# Tuning a nanobody against muconolactone Delta-isomerase

The target is muconolactone Delta-isomerase: MALFHVRMDVAIPRDLDPKVRDETIAKEKAYSQELQRSGKWPEIWRIVGQYSNISIFDVESADELHEILWNLPLFPYMNIEIMPLTKHGSDVK

The starting nanobody, numbered sequentially along its chain: QVQLVESGGGLVQAGGSLRLSCAASGFTFSTKDMAWYRQAPGKEREWVAAISTSGRTAKYADSVKGRFTISRDNAKNTVYLQMNSLKPEDTAVYYCYVITPDGYWGQGTQVTVSA

Folding the sequences together gives this model.
């Protein structure tokens, strides 16, 4: 398994059809919740005051992370920053 | 066309066991994480378990941990839910679900656990 820190900043266009916006947000929420339950997306945190999150992904490879992020319904409206992680030698777990 | 067909439901006494199956077609099964959900009468559909593409990682709702086991056979395009030590509160329609952005549900299979 490979760990990644991912920051996602979302900026949905103001002129997007409200039906399309609401459907896309609903699909995003459902997909992200399923990935969280399956263990691929163990942490998601709201960046206070922004339509943005800090997330931890636990996936098999960078290719898998890429596929997940690429297929996020809100991907067209995201700026994504990725930092690969590994276990720290001081971790008591 | 994505199809998910659940089977193996039925009536069972409390403490008994059932094994549910979900036959999948219309997509590349081995590349998708799979899940089981259930819906009891008058309640919202709730997540039960999920399994990774390889079957090596499985997650469970707290209410079923230690009693239920999700597994998959990628050669048969099938996901399973082994349900042991069944309780009346496990009574529900059980749904198979493929974890994708569009998401797809099976038609469900009824599980009834009598006291």
């Amino acid at each position: 398994m490979a760990l990644f820190h991912v920051r996602m900043d979302v900026a949905i266009p103001r002129d997007l059809d409200p039906k399309v916006r609401d459907e896309t947000i609903a699909k995003e929420k459902a997909y992200s919740q399923e990935l969280q339950r399956s263990g691929k997306w163990p942490e998601i945190w709201r960046i206070v005051g922004q339509y943005s999150n800090i997330s931890i992904f636990d996936v098999e490879s960078a290719d898998e992370l890429h596929e997940i992020l690429w297929n996020l319904p809100l991907f067209p409206y995201m700026n994504i920053e990725i930092m690969p992680l590994t276990k720290h030698g001081s971790d008591v777990k | 066309q994505v199809q998910l067909v659940e089977s193996g439901g039925g009536l069972v006494q409390a403490g008994g066991s059932l094994r549910l199956s979900c036959a999948a077609s219309g997509f590349t099964f081995s590349t998708k994480d799979m899940a089981w959900y259930r819906q009891a009468p008058g309640k919202e559909r709730e997540w039960v378990a999920a399994i990774s593409t390889s079957g090596r990682t499985a997650k469970y709702a707290d209410s079923v941990k230690g009693r239920f086991t999700i597994s998959r056979d990628n050669a048969k395009n099938t996901v399973y839910l082994q349900m042991n030590s069944l309780k009346p509160e496990d009574t529900a329609v059980y749904y198979c679900y493929v974890i994708t952005p569009d998401g797809y549900w099976g038609q469900g299979t009824q599980v009834t656990v009598s006291a």

All structures and outcomes here come from computation, not experiment.

## Candidate 1

Q: The binder's Thr53, in CDR2, only grazes target Glu60. What happens to binding in the T53S variant?

A: It is predicted to go up. Ser53 hydrogen-bonds to target Lys40, perhaps because shedding a methyl group lets the hydroxyl turn toward the amine. Binder Ala50 also gains contact with target Arg37, while binder Lys59 leaves target Ser38. This becomes the parent sequence, the best so far and the base for further replacements.

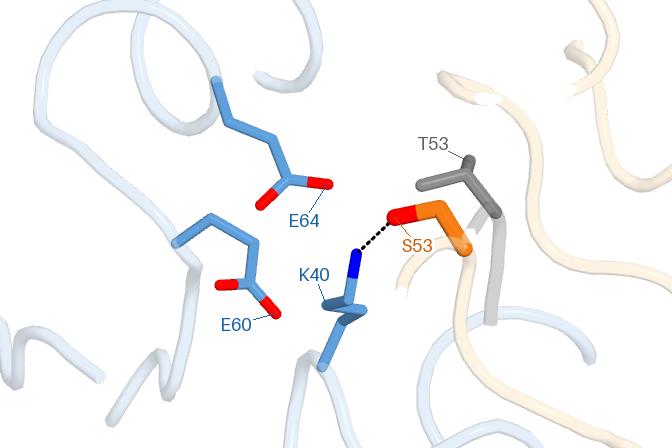
T53S near target Lys40, Glu60 and Glu64, with the old side chain gray, the new one orange and target residues blue. These views use one predicted model apiece and draw its polar contacts as dashes; only those that persist from model to model count as bonds in the text.

## Candidate 2

Q: Binder Thr31, in CDR1, has no lasting target contact, while Ser54, in CDR2, hydrogen-bonds to target Glu60. Does a variant with T31K and S54A hold on more tightly?

A: Yes, far more tightly, by prediction. Lys31 finds no steady partner, and Ala54 merely brushes Glu60. Elsewhere, binder Thr57 meets target Gly39, binder Lys59 hydrogen-bonds to the backbone of target Gln36, and the hydrogen bond to target Glu34 passes from binder Tyr37 to Tyr97. The interface may have resettled, but neither replacement's own contacts explain the gain. Both are carried forward.

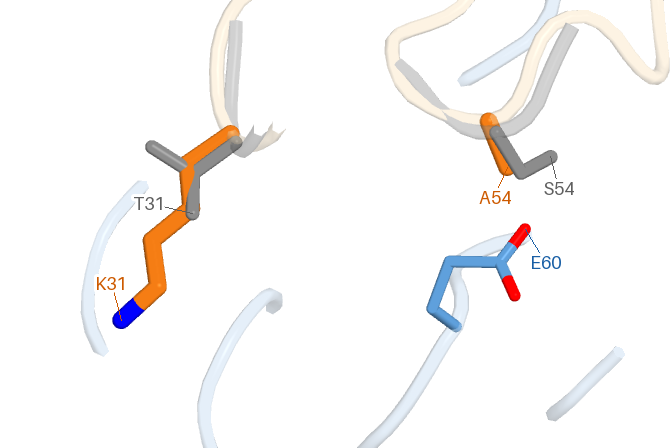
S54A and T31K, with target Glu60.

## Candidate 3

Q: Binder Ser53 hydrogen-bonds to target Lys40, and Ile99, in CDR3, rests against target Tyr31, Glu34 and Leu35. Would you expect S53T with I99L to destabilise the complex?

A: Yes, the predicted loss is large, and no reliable binding arrangement emerges. Threonine may forfeit the Lys40 bond, and leucine's different branching may fit the target helix poorly, but the two effects cannot be separated.

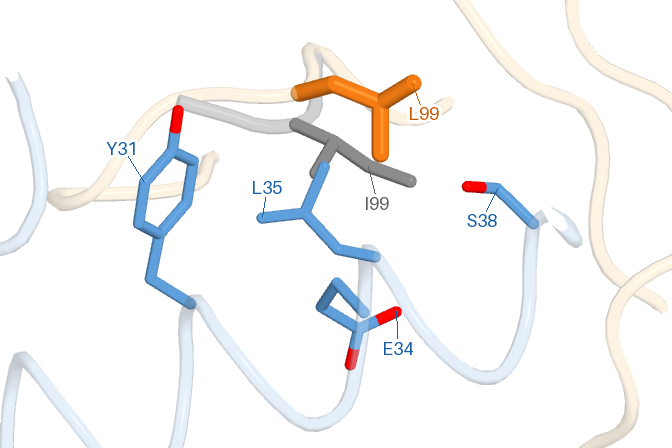
I99L among target Tyr31, Glu34, Leu35 and Ser38.

## Candidate 4

Q: Binder Arg56, in CDR2, forms a salt bridge with target Glu60. Does R56S give better affinity than the parent sequence has?

A: No, predicted affinity is poorer. Ser56 hardly reaches Glu60, and binder Thr57 loses contact with target Gly39. A short, neutral side chain presumably cannot make up for the charge pair.

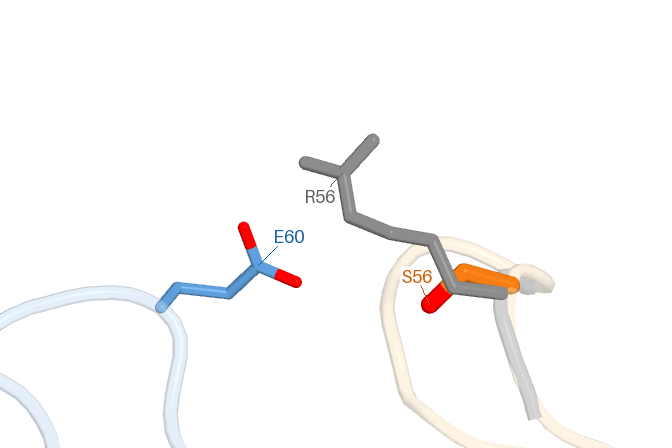
R56S beside target Glu60.

## Candidate 5

Q: Binder Ser53 hydrogen-bonds to target Lys40, while Tyr97, in CDR3, lies against target Glu34 and hydrogen-bonds to it. What happens to binding with S53F and Y97Q?

A: It is predicted to fall sharply. Phe53 leans on target Glu60 and Glu64 without the Lys40 bond, and Gln97 scarcely meets Glu34. Binder Asp33 loses its hydrogen bond to target Ser38 and its packing against Ser38 and Lys40. These losses probably outweigh new contacts by binder Tyr37 and Lys59, though neither replacement can be blamed alone.

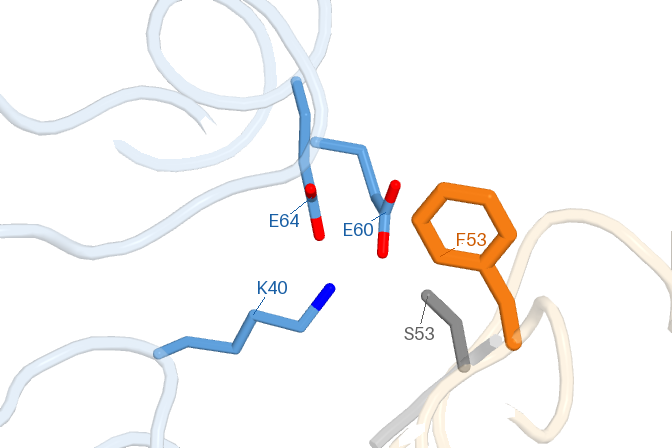
S53F near target Lys40, Glu60 and Glu64.

## Candidate 6

Q: Binder Tyr97 offers target Glu34 both packing and a hydrogen bond. Does the Y97M variant grip more tightly?

A: Seemingly not; its modelled grip loosens. Met97 keeps the packing but has no hydroxyl for the bond. Binder Tyr37 now hydrogen-bonds to Glu34, apparently without repaying the loss.

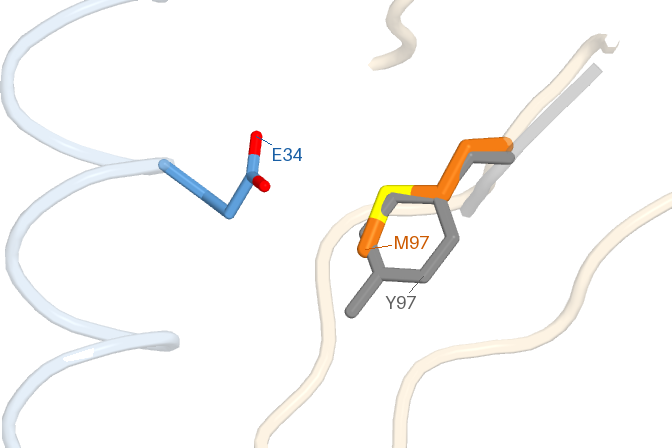
Y97M beside target Glu34.

## Candidate 7

Q: Binder Asp33, in CDR1, nestles against target Ser38 and Lys40, with a hydrogen bond to the first and a salt bridge to the second. It also lies near the like-charged target Glu64. Would you expect D33F to destabilise the complex?

A: Yes, severely, according to the prediction, which cannot place the binder with confidence. Phenylalanine removes the like charge, but it can make neither polar link and is probably too bulky.

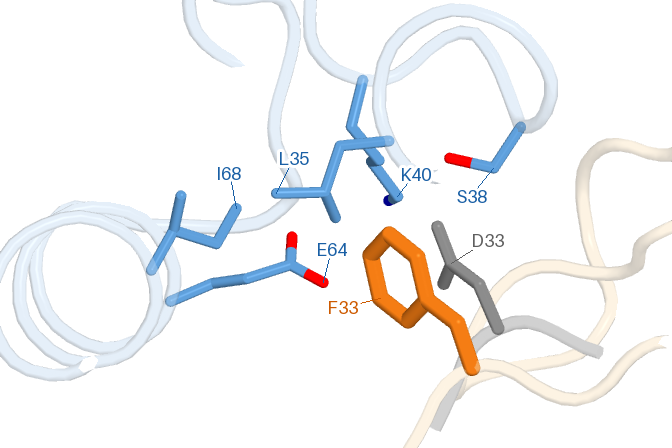
D33F among target Leu35, Ser38, Lys40, Glu64 and Ile68.

## Candidate 8

Q: Binder Arg56 pairs its positive charge with Glu60, in a target loop. Does R56E improve affinity over the parent sequence?

A: No, computed affinity drops. Glu56 puts a negative charge close to Glu60, likely turning attraction into repulsion.

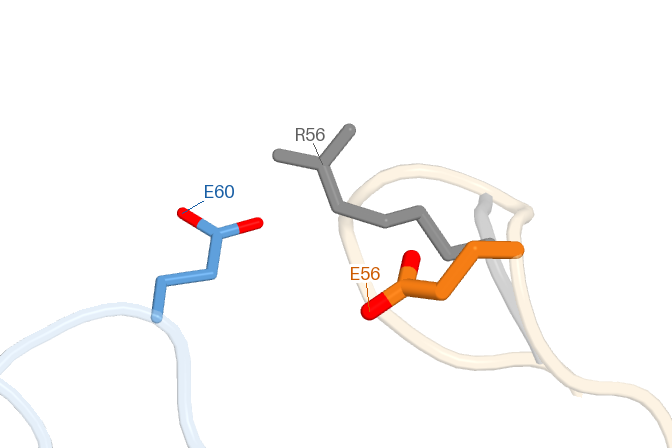
R56E beside target Glu60.

## Candidate 9

Q: In the binder's CDR3, Tyr97 engages target Glu34, and Pro101 sits against target Tyr31, Asn71 and Pro73. What happens to binding with Y97G and P101I?

A: It is expected to drop steeply, and no trustworthy complex is found. Glycine leaves Glu34 no side chain to meet, and both replacements could make the loop more flexible. Their separate shares are unknown.

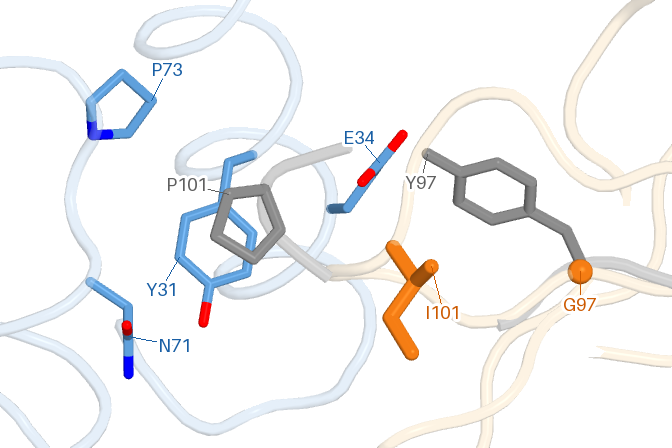
P101I and Y97G laid onto the parent sequence's pose, with target Tyr31, Glu34, Asn71 and Pro73.

## Candidate 10

Q: Binder Asp33 hydrogen-bonds to target Ser38 and pairs with target Lys40. Does the D33S variant hold the target more tightly?

A: Seemingly not; the predicted hold weakens. Ser33 keeps the Ser38 bond but loses the salt bridge and packing. Binder Ser52, Ser53 and Ala54 gain contacts with target Ser38, Glu64 and Glu60, respectively, yet these appear to be worth less than aspartate's charge and fit.

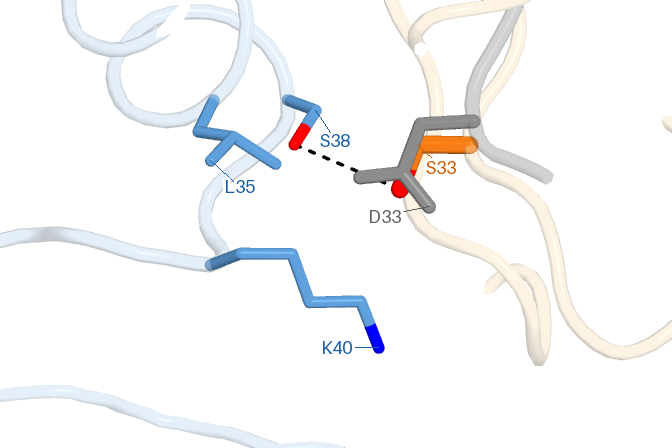
D33S near target Leu35, Ser38 and Lys40.

## Candidate 11

Q: Binder Arg56 reaches target Glu60 through a salt bridge. Would you expect R56Y to destabilise the complex?

A: Yes, the modelled complex is less stable. Tyr56 finds no lasting partner, and binder Thr57 slips off target Gly39. With serine and glutamate also faring worse, the position seems to need positive charge more than bulk.

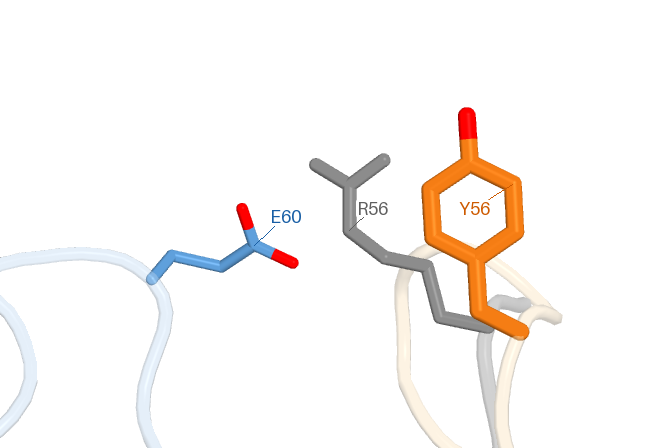
R56Y beside target Glu60.

## Candidate 12

Q: Binder Asp33 is tucked against target Ser38 and Lys40. Does D33W give better affinity than the parent sequence has?

A: No, predicted affinity is far poorer, and the binder's placement becomes uncertain. As with phenylalanine, a large ring probably crowds this polar site while sacrificing the salt bridge.

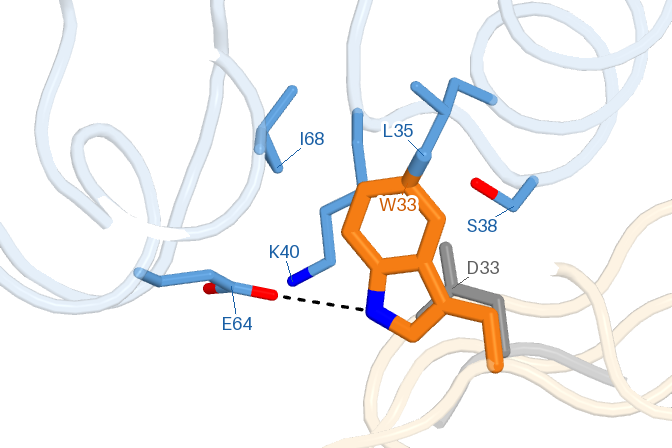
D33W among target Leu35, Ser38, Lys40, Glu64 and Ile68.

## Candidate 13

Q: Binder Lys59, in CDR2, hydrogen-bonds to the backbone of target Gln36 and lies against target Arg37. What happens to binding in the K59S variant?

A: It is predicted to rise. Ser59 trades those contacts for a hydrogen bond to the backbone of Arg37. A small hydroxyl may suit this helix end, and removing a positive charge beside the arginine may also help. K59S joins the parent sequence.

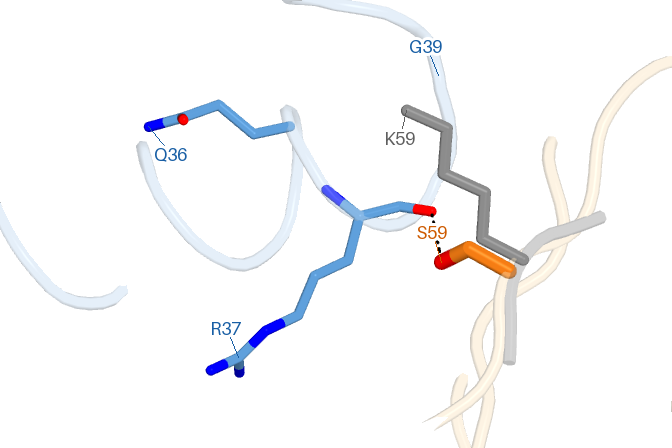
K59S near target Gln36, Arg37 and Gly39.

## Candidate 14

Q: Binder Ser52, in CDR2, only skims target Ser38 and Lys40. Does the S52N variant hold on more tightly?

A: Seemingly not; its computed grip loosens. Asn52 touches the same residues just as lightly, so the contacts do not explain the decline.

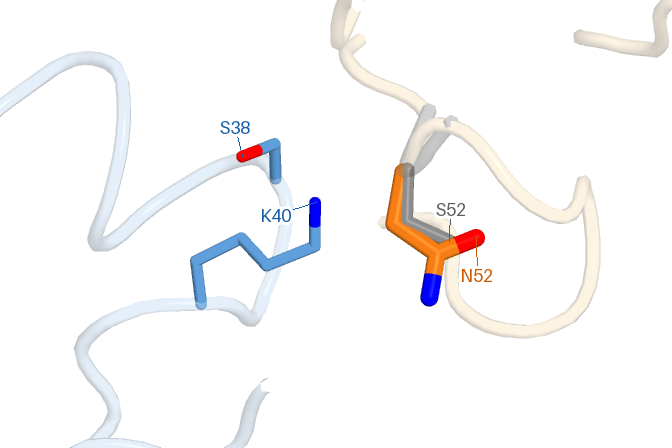
S52N near target Ser38 and Lys40.

## Candidate 15

Q: Binder Ile99 presses against Tyr31, Glu34 and Leu35 on the target helix. Would you expect I99T to destabilise the complex?

A: Yes, predicted stability falls. Thr99 keeps the same neighbours but offers less nonpolar surface, a plausible cost beside Tyr31 and Leu35. Binder Tyr97 also loses its hydrogen bond to Glu34, although binder Tyr37 gains bonds to target Glu34 and Arg37.

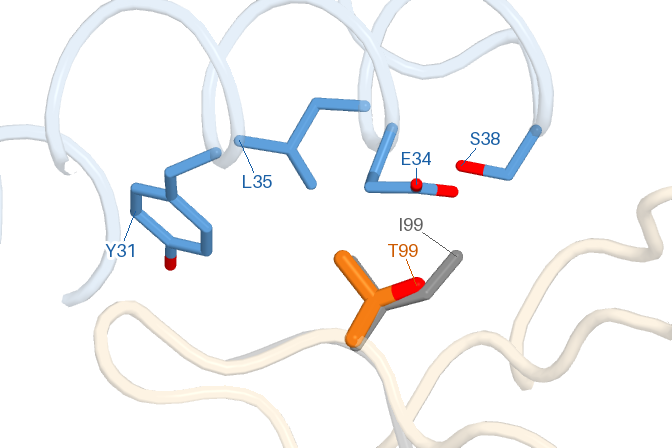
I99T among target Tyr31, Glu34, Leu35 and Ser38.

## Candidate 16

Q: Binder Asp33 links to both target Ser38 and Lys40. Does D33E improve on the parent sequence's affinity?

A: No, modelled affinity is much poorer. Glu33 retains the Lys40 salt bridge, stays near target Glu64 and now touches target Leu35, but the Ser38 hydrogen bond disappears. Charge alone seems insufficient, since the extra methylene probably misplaces the carboxylate.

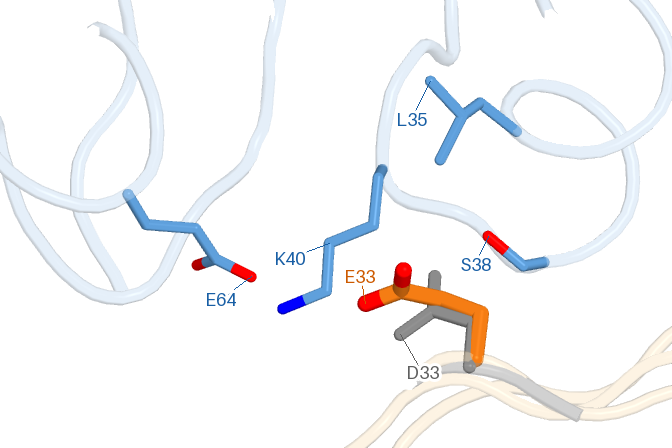
D33E among target Leu35, Ser38, Lys40 and Glu64.

## Candidate 17

Q: Binder Ser59 hydrogen-bonds to the backbone of target Arg37. What happens to binding in the S59N variant?

A: It is predicted to stay about the same. Asn59 makes the same backbone contact, suggesting that either small, neutral, polar side chain serves. The parent sequence keeps Ser59.

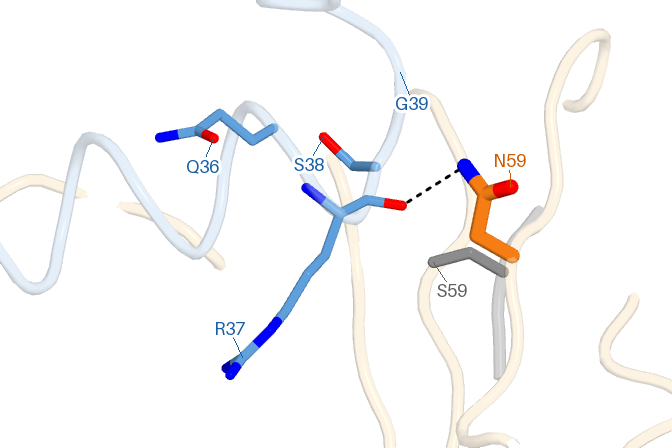
S59N near target Gln36, Arg37, Ser38 and Gly39.

## What this target wants from a binder

The best design is candidate 13, which carries T31K, T53S, S54A and K59S. Its interface is confidently modelled, and it is predicted to bind far better than the starting nanobody.

Its sequence: QVQLVESGGGLVQAGGSLRLSCAASGFTFSKKDMAWYRQAPGKEREWVAAISSAGRTASYADSVKGRFTISRDNAKNTVYLQMNSLKPEDTAVYYCYVITPDGYWGQGTQVTVSA

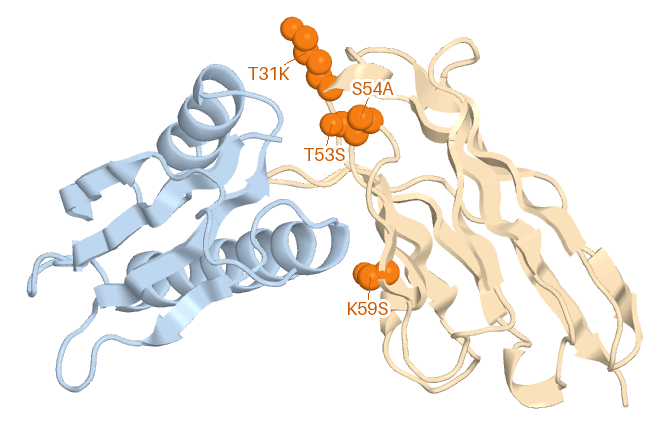
The final complex, with the target pale blue, the binder pale orange and side chains that differ from the start as orange spheres.

Around target Ser38 and Lys40, the predictions favor compact polar side chains. Binder position 33 prefers aspartate, which supplies both a hydrogen bond and a salt bridge. Serine does better than threonine at 53 and better than asparagine at 52. Position 56 favors arginine opposite target Glu60, and 59 favors serine or asparagine against the backbone of target Arg37. Binder Lys31 and Ala54 are supported only as a pair.

Along the target helix, the predictions favor binder Tyr97 for its bond to Glu34 and the nonpolar Ile99 against target Tyr31 and Leu35. Other modelled contacts are never tested individually: binder Trp47, Ala50 and Thr57 cover target Arg37 through Gly39, binder Pro101 meets target Tyr31, Asn71 and Pro73, and binder Asp102 pairs with target Lys27.

In the binder, the predictions argue most strongly against aromatic rings or a longer acid at 33. They also discourage giving up the charge at 33 or 56, the hydrogen-bonding tyrosine at 97, or the nonpolar bulk at 99.